Designing a minibinder for a bacterial WYL domain-containing protein

The binder covers a surface of β-strands and adjoining loops on a bacterial WYL domain-containing protein, where aromatic and aliphatic side chains lie among charged ones. It is a 75-residue minibinder that meets this surface with its second and third helices. All structures and outcomes here are computed, not measured.

Target sequence: MDTQITDHFADLIALAQTTFEQVDYVTDITPKRAILRFNAKYGSCRVFVTELFSDGLRKYRYYVLRGDWVEAGFDNSPDARAIRLKSGKIGKEHAGEQIPHLHQEDKSKLSLTEEMSFAAFVDWVTANIQPMTH

Starting binder: QKKLSFEEVIELIRKMAPELAKQGLGAVEIFFIHNRMFDFIRRVGDLDDDEMDEIFDVLEKGADQLLDLVRKRRQ

Co-folded model of the target and the binder:
Amino acid sequence: MDTQITDHFADLIALAQTTFEQVDYVTDITPKRAILRFNAKYGSCRVFVTELFSDGLRKYRYYVLRGDWVEAGFDNSPDARAIRLKSGKIGKEHAGEQIPHLHQEDKSKLSLTEEMSFAAFVDWVTANIQPMTH
Amino acid sequence: QKKLSFEEVIELIRKMAPELAKQGLGAVEIFFIHNRMFDFIRRVGDLDDDEMDEIFDVLEKGADQLLDLVRKRRQ
């Protein structure tokens, strides 16, 4: 696996450990694919992070939950609602297209984003999510 | 050492989805189960990297559907 990806995972974990509590992570690396998954606490929130590199593509999911409520979810998974927002329609030329987007208000709102780094996610969370609600 | 084929893994996921929906799981539980399912499938499946990538997407979609049910139950 590419040395850049392993260094990237190490940098990501280090930043998570300075920002969040109780970071619990797993890596799974093969010659053709690398996955980092972790969960952590951010005050009363729980944070779930996935980074996947495969076939020259990067997939990510960065979610912040407070109990059953999804406070925010950044990801670039293919999403019909995101595709429709970006292109105005869903067609086979857009099927499976990765489109960066943000879920808010328990996934009831979706907006388009730039591609997110984990560092940008951390900046966003610390600026926008109150870690404690009392 | 009998491992599941791709088709058998897909059928396993398809069989489990309605059972998980019946459990009334919360959002945090869904994320934890999603992680466990991926690790479990990696161990029991005889799958190459392309097949595991497809399984990743299938599991992500399943988790999103369960999260939709959590939201709808609150309304």

Each design mutates the parent sequence, meaning the best binder so far. Residues belong to the binder unless marked as the target's.

1. Would the N35R+R42Q+F56V+R74K variant bind the target better or worse than the starting sequence? Far worse, by prediction. In the parent, N35 hydrogen-bonds to target R37, F56 rests on target T50 and L52, and R42 and R74 form salt bridges with target D28 and D106, respectively. The variant cannot be placed reliably, so its contacts are unknown, and no single mutation can be blamed.

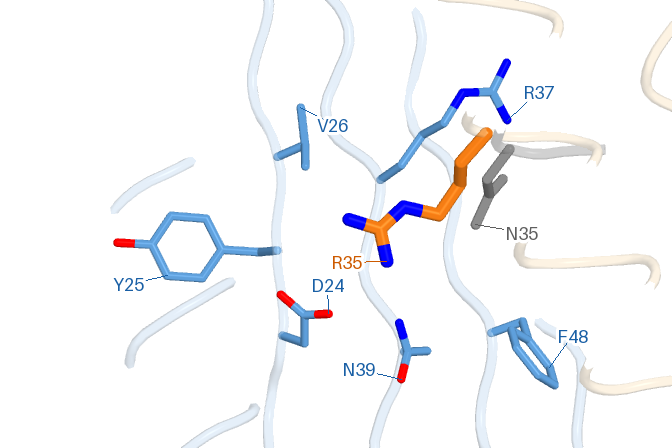
N35R with target D24, Y25, V26, R37, N39 and F48; in close-ups the old side chain is gray, the new one orange and target residues blue. Each close-up shows one of several predicted models, with close polar atoms joined by dashes; only those that persist from model to model count as bonds in the text.

2. Does D49Q compromise binding? No, it greatly strengthens predicted binding. D49, in helix 3, hydrogen-bonds to target T30, touches target K32 and pairs with target R33, whereas neutral Q49 simply lies against target T30. The binder shifts, and V28 gains contact with target F48 and a backbone hydrogen bond to target D68. The benefit may come from this repositioning, since the local contacts do not explain it. This becomes the parent sequence.

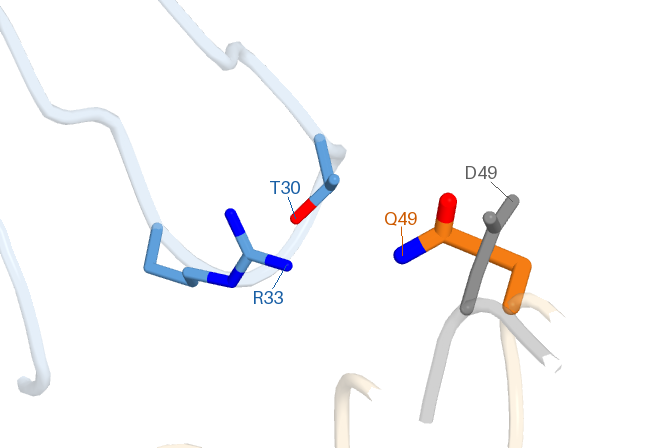
D49Q with target T30 and R33, the old binder overlaid on the new pose.

3. Hypothetically, would F32W+Q49N+F56Y+E60D make binding worse or better? Much worse, as modelled. The parent sets F32 against target N39, R46 and F48, and E60 forms a salt bridge with target R37. A bulkier ring might crowd the first site and a shorter acid might miss the second, but without a dependable pose this is conjecture.

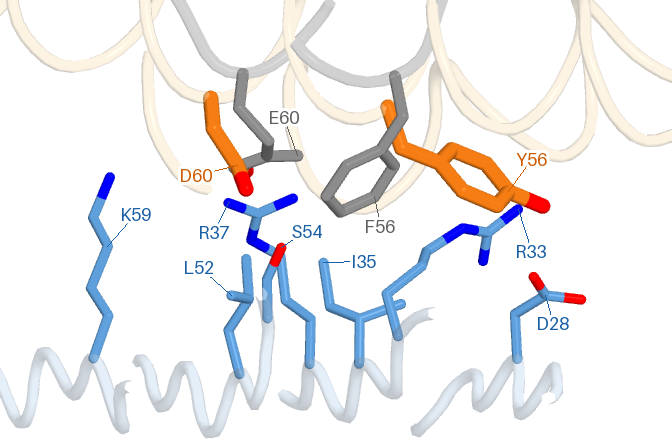
F56Y+E60D overlaid on the parent's pose, near target R33, I35, R37, L52 and K59.

4. Does H34E+R36Y+Q49Y+F56D improve complementarity with the target? No, predicted binding worsens sharply. In a shifted pose, E34 pairs with target R61 and D56 with target R37 and K59. However, the F56 ring no longer covers target R33 and L52, and Y36 offers target D24 a hydrogen bond in place of a salt bridge. The new charge pairs apparently cannot repay such losses.

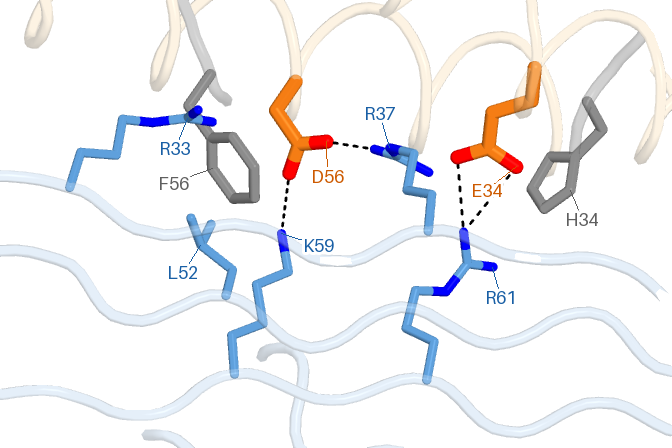
H34E+F56D with target R33, R37, L52, K59 and R61, the old binder overlaid on the new pose.

5. In what direction, if any, would A27L+F32Y+R36A+F56Y move binding? Steeply downward, in the prediction. Larger side chains replace A27 beside target D68, F32 beside target F48 and F56 beside target L52, while R36A removes the charge that pairs with target D24. No trustworthy pose emerges to show which matters.

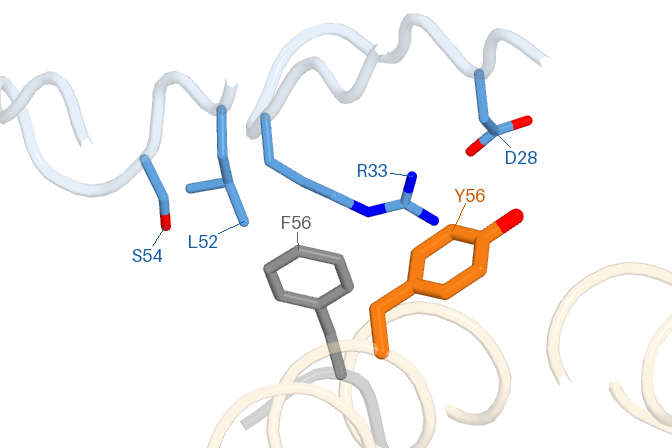
F56Y overlaid on the parent's pose, near target D28, R33, L52 and S54.

6. Would F32E+Q49D+F56Y+V70R bind better or worse than the parent sequence? Better, as computed. E32 keeps contact with target F48 and adds a salt bridge to target R46. D49 hydrogen-bonds to target T30 again, and Y56 spreads over target I35, T50 and L52. Where V70 only grazes the target, R70 reaches the acidic target residues D68 and D106. Matching charges plausibly helps, though the pose also shifts and the credit cannot be divided. All four mutations carry forward.

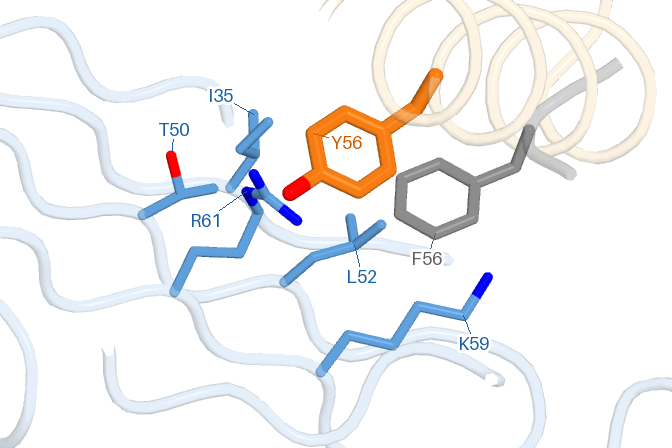
F56Y with target I35, T50, L52, K59 and R61, the old binder overlaid on the new pose.

7. Does M37F+R42K+E60V+D64N compromise binding? Yes, predicted binding suffers badly. Position 37 has no lasting target contact either way, and K42 preserves the salt bridge to target D28. V60 and N64, however, give up the charges that pair with target R61 and, for position 64, target K107. Neutralizing both acids beside this basic patch is a likely cause.

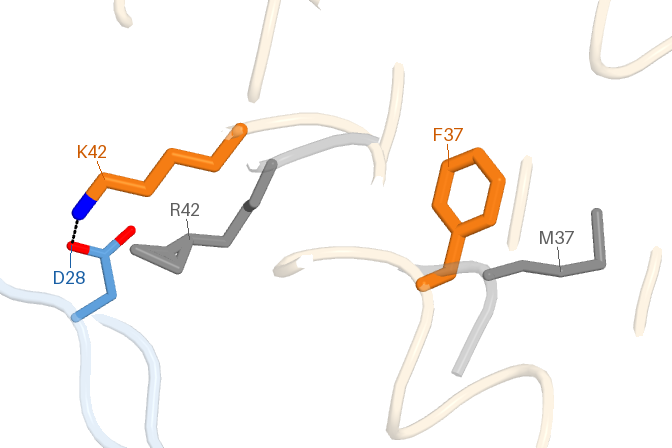
M37F+R42K with target D28.

8. Would R70H make this binder worse or better? Far worse, according to the model. R70, late in helix 3, hydrogen-bonds to the backbone of target D68 and forms salt bridges with target D68 and D106. H70 merely leans on target D68. Histidine is shorter and mostly uncharged, so this lone mutation suggests that the site needs reach and positive charge.

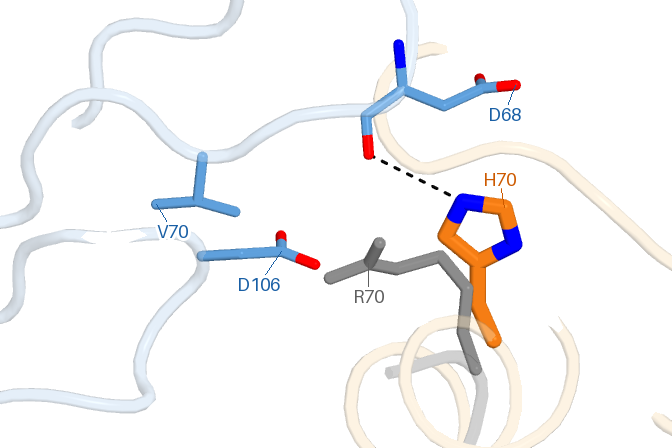
R70H with target D68, V70 and D106.

9. Does D49Y+D50Y+D64Q+L67W improve the fit at the interface? No, computed binding is much weaker. D50Y removes a like charge near target D55, and W67 adds contact with target V70. But Y49 loses the hydrogen bond to target T30, and Q64 loses the salt bridges to target R61 and K107. Those polar interactions seem to be worth more than the added aromatic surface.

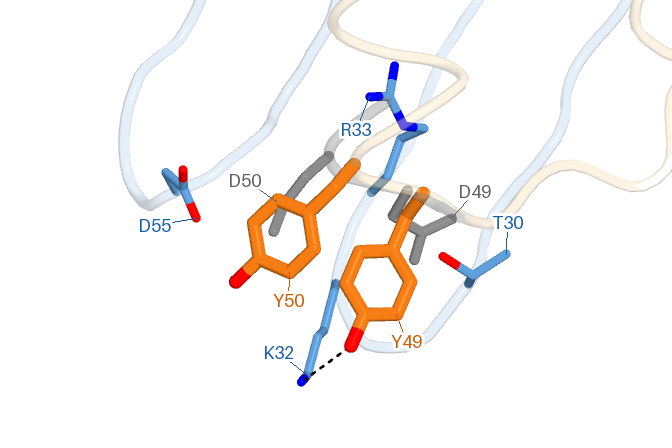
D49Y+D50Y with target T30, K32, R33 and D55.

10. Which way, if at all, would D49H move binding? Downward, by prediction. H49 trades the hydrogen bond to target T30 for others to target R33, S54 and D55, while Y56 loses touch with target I35. The new bonds may not make up for those losses, although the contacts give no clear explanation.

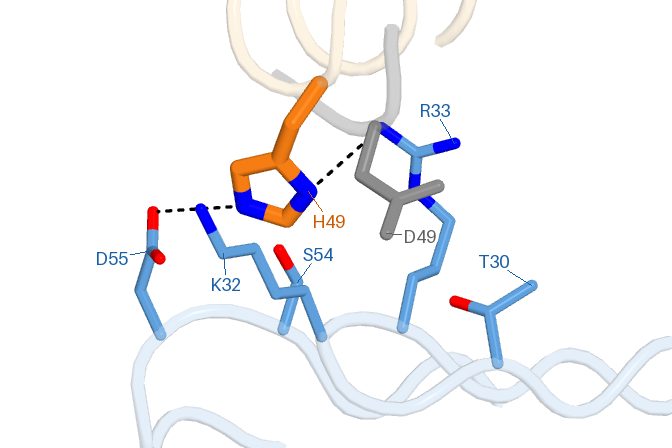
D49H with target T30, K32, R33, S54 and D55.

11. Would N35D+F38Y+R42K+E60V bind better or worse than the parent sequence? Better, the model predicts. In helix 2, D35 turns a hydrogen bond with target R37 into a salt bridge. Y38 stays on target I35, adding contact with target R37 and a hydrogen bond to target R33. K42 still pairs with target D28, and V60 touches target R61 without the former salt bridge. Since R42K+E60V also appears in design 7, that pair is evidently tolerable in some settings. The gain may lie at positions 35 and 38, though neither is tested alone. This is the new parent sequence.

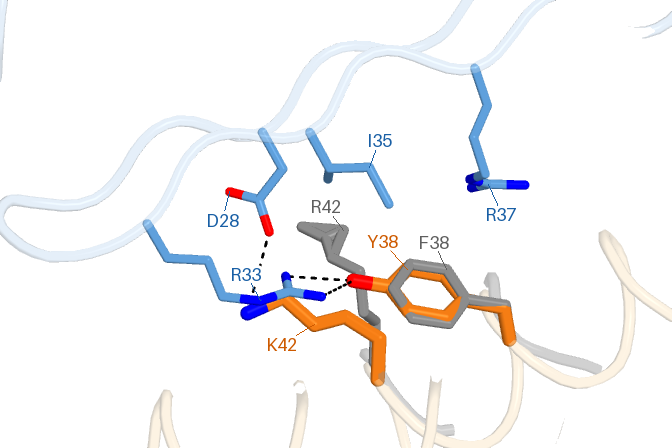
F38Y+R42K with target D28, R33, I35 and R37.

12. Does G26T compromise binding? No, predicted binding stays about the same. G26, in the loop before helix 2, only brushes target D68, and T26 sits more fully against it. That extra contact seems to count for little, and the parent keeps glycine.

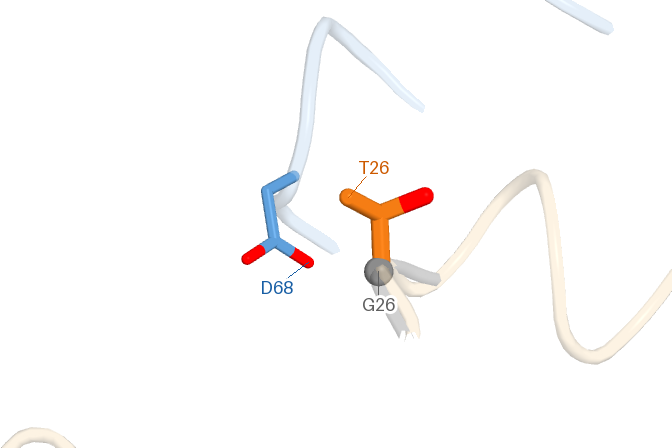
G26T with target D68.

13. Hypothetically, would A27S+K42D+D49Y+D53Y leave binding worse or better? It is expected to be far worse. K42D puts an acid where lysine pairs with target D28, inviting repulsion. The tyrosines replace acids that bond to target T30, R33 and S54, and serine alters the contact with target D68. Mismatched charge is a reasonable guess, but the variant's placement is too uncertain to confirm it.

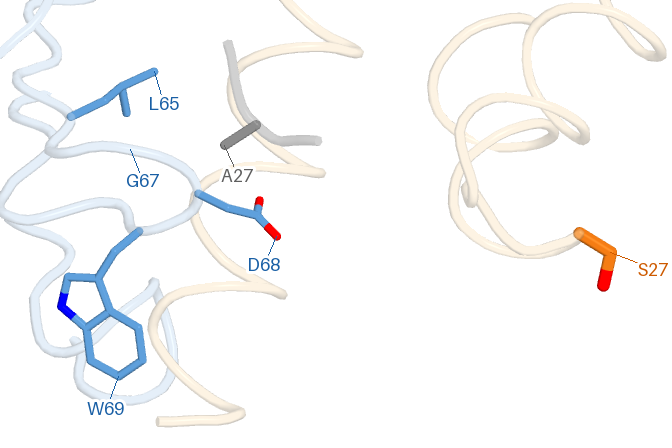
A27S overlaid on the parent's pose, near target L65, G67, D68 and W69.

14. Does D48S improve complementarity with the target? No, modelled binding is essentially unchanged. Position 48 lies in the loop before helix 3, where neither aspartate nor serine holds a steady target contact, which probably explains the indifference. The parent keeps D48.

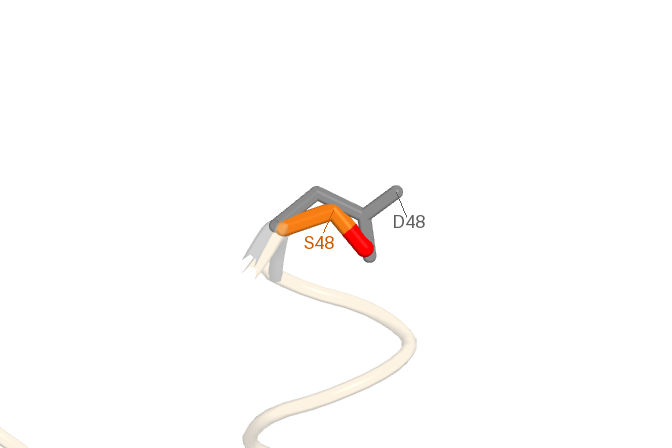
D48S, with no target residue close enough to draw.

15. In what direction, if any, would A27L+F31L+E32D+R70V move binding? Far downward, as computed. L27 adds contact with target W69, but L31 loses target Y63, the shorter D32 no longer pairs with target R46, and V70 lets go of target D68 and D106. The last loss echoes design 8, though any of the mutations may contribute.

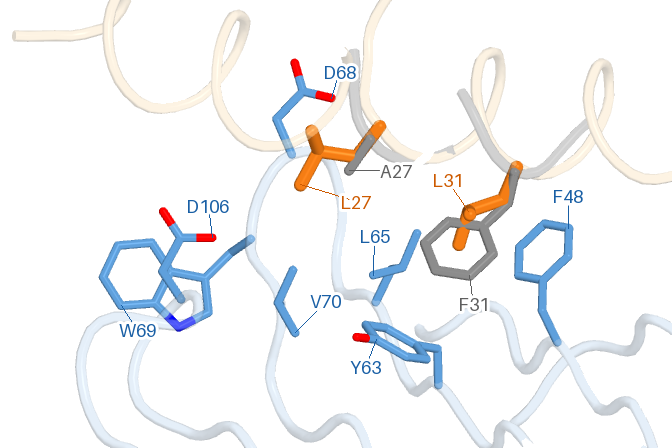
A27L+F31L with target F48, Y63, L65, D68 and W69.

16. Would A27K+Y38Q+D49E+Y56L bind better or worse than the parent sequence? Much worse, by prediction. K27 gains a salt bridge to target D106, but in the shifted pose Q38 only skims the surface, E49 leaves target T30 and R33, and L56 is off target T50 and L52. Removing both aromatic rings probably loosens the packing across the strands.

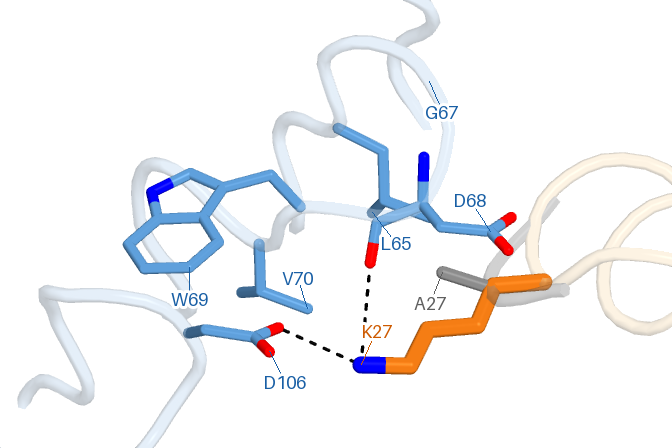
A27K with target L65, G67, D68, W69, V70 and D106.

17. Does Y38F+K42R+R70K+R74K compromise binding? Yes, predicted binding weakens. R42 still pairs with target D28, but F38 lacks the hydrogen bond to target R33. K70 keeps the salt bridge to target D106 while losing that to target D68, and K74 loses both. Every charge is preserved, which suggests that the tyrosine hydroxyl or arginine's broad hydrogen-bonding head also matters.

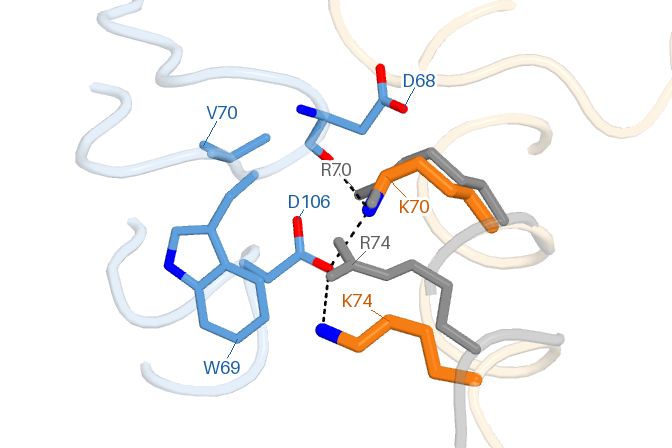
R70K+R74K with target D68, W69, V70 and D106.

18. Would A27L alone make binding worse or better? Worse, as modelled. Like alanine, leucine at this early helix 2 position makes a backbone hydrogen bond to target D68, and it also reaches target L65, W69 and V70. Elsewhere, Y38, D49 and R71 lose packing against target R37, T30 and S108, respectively. The added bulk may disturb how the rest of the binder sits.

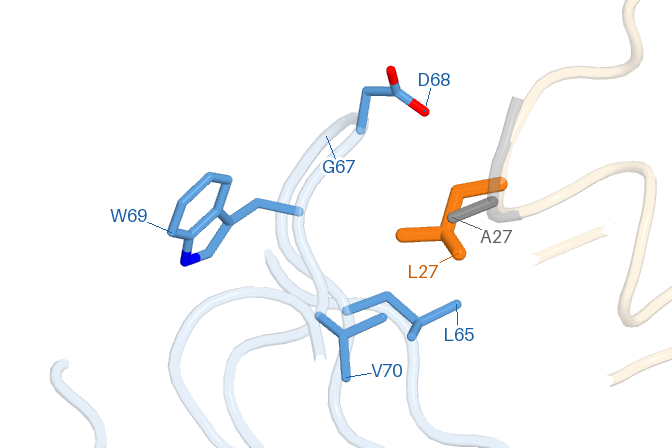
A27L with target L65, G67, D68, W69 and V70.

19. Does A27N+V28Q+D35I+D57E improve the match to the target? No, predicted binding falls steeply. N27 still bonds to target D68, Q28 adds a hydrogen bond to the backbone of target G67, and E57 preserves the salt bridge to target K59. But I35 cannot form a salt bridge with target R37, and R70 loses its bonds to target D106 and the backbone of target D68. These losses probably outweigh the additions.

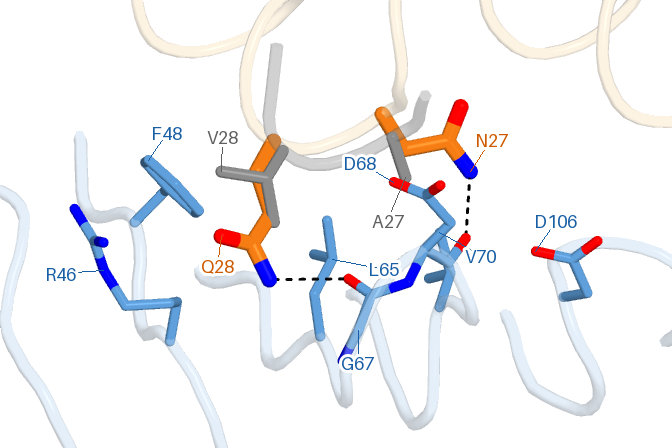
A27N+V28Q with target R46, F48, L65, G67, D68 and D106.

The best overall is design 11, which has a confidently modelled interface and is predicted to bind far better than the start. It carries F32E+N35D+F38Y+R42K+F56Y+E60V+V70R, with position 49 back at its original aspartate.

Final binder: QKKLSFEEVIELIRKMAPELAKQGLGAVEIFEIHDRMYDFIKRVGDLDDDEMDEIYDVLVKGADQLLDLRRKRRQ

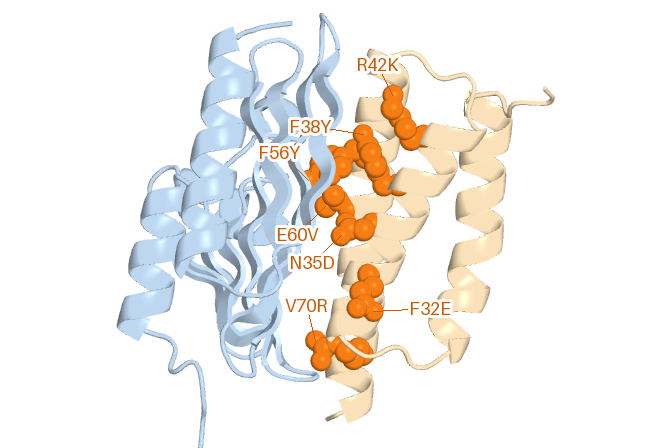
The final complex, with the target pale blue, the binder pale orange and side chains that differ from the start as orange spheres.

For this target, the predictions favor aromatic packing on the strands, surrounded by well-matched charges. F31 covers target F48, Y63 and L65, Y38 covers target I35 and R37, and Y56 covers target I35, T50 and L52. Acids answer the basic side chains: E32 meets target R46, D35 and D39 meet target R37, D53 meets target R33, D57 meets target K59, and D64 meets target R61 and K107. A basic residue at 42 faces target D28, and arginines at 70 and 74 grip target D68 and D106. Of these, R70 has the most direct support, while the others rest on combined mutations or contacts alone.

The predictions also favor keeping position 27 small. Position 49 seems to depend on context: glutamine helps greatly in the starting sequence, while aspartate serves in later parents and outperforms histidine. The loop mutations at 26 and 48 make little difference. The changes to avoid are those that accompany weaker predicted binding: shortening R70, neutralizing D64, reversing the charge at 42, or removing the rings at 31, 38 and 56, even when new contacts appear in exchange.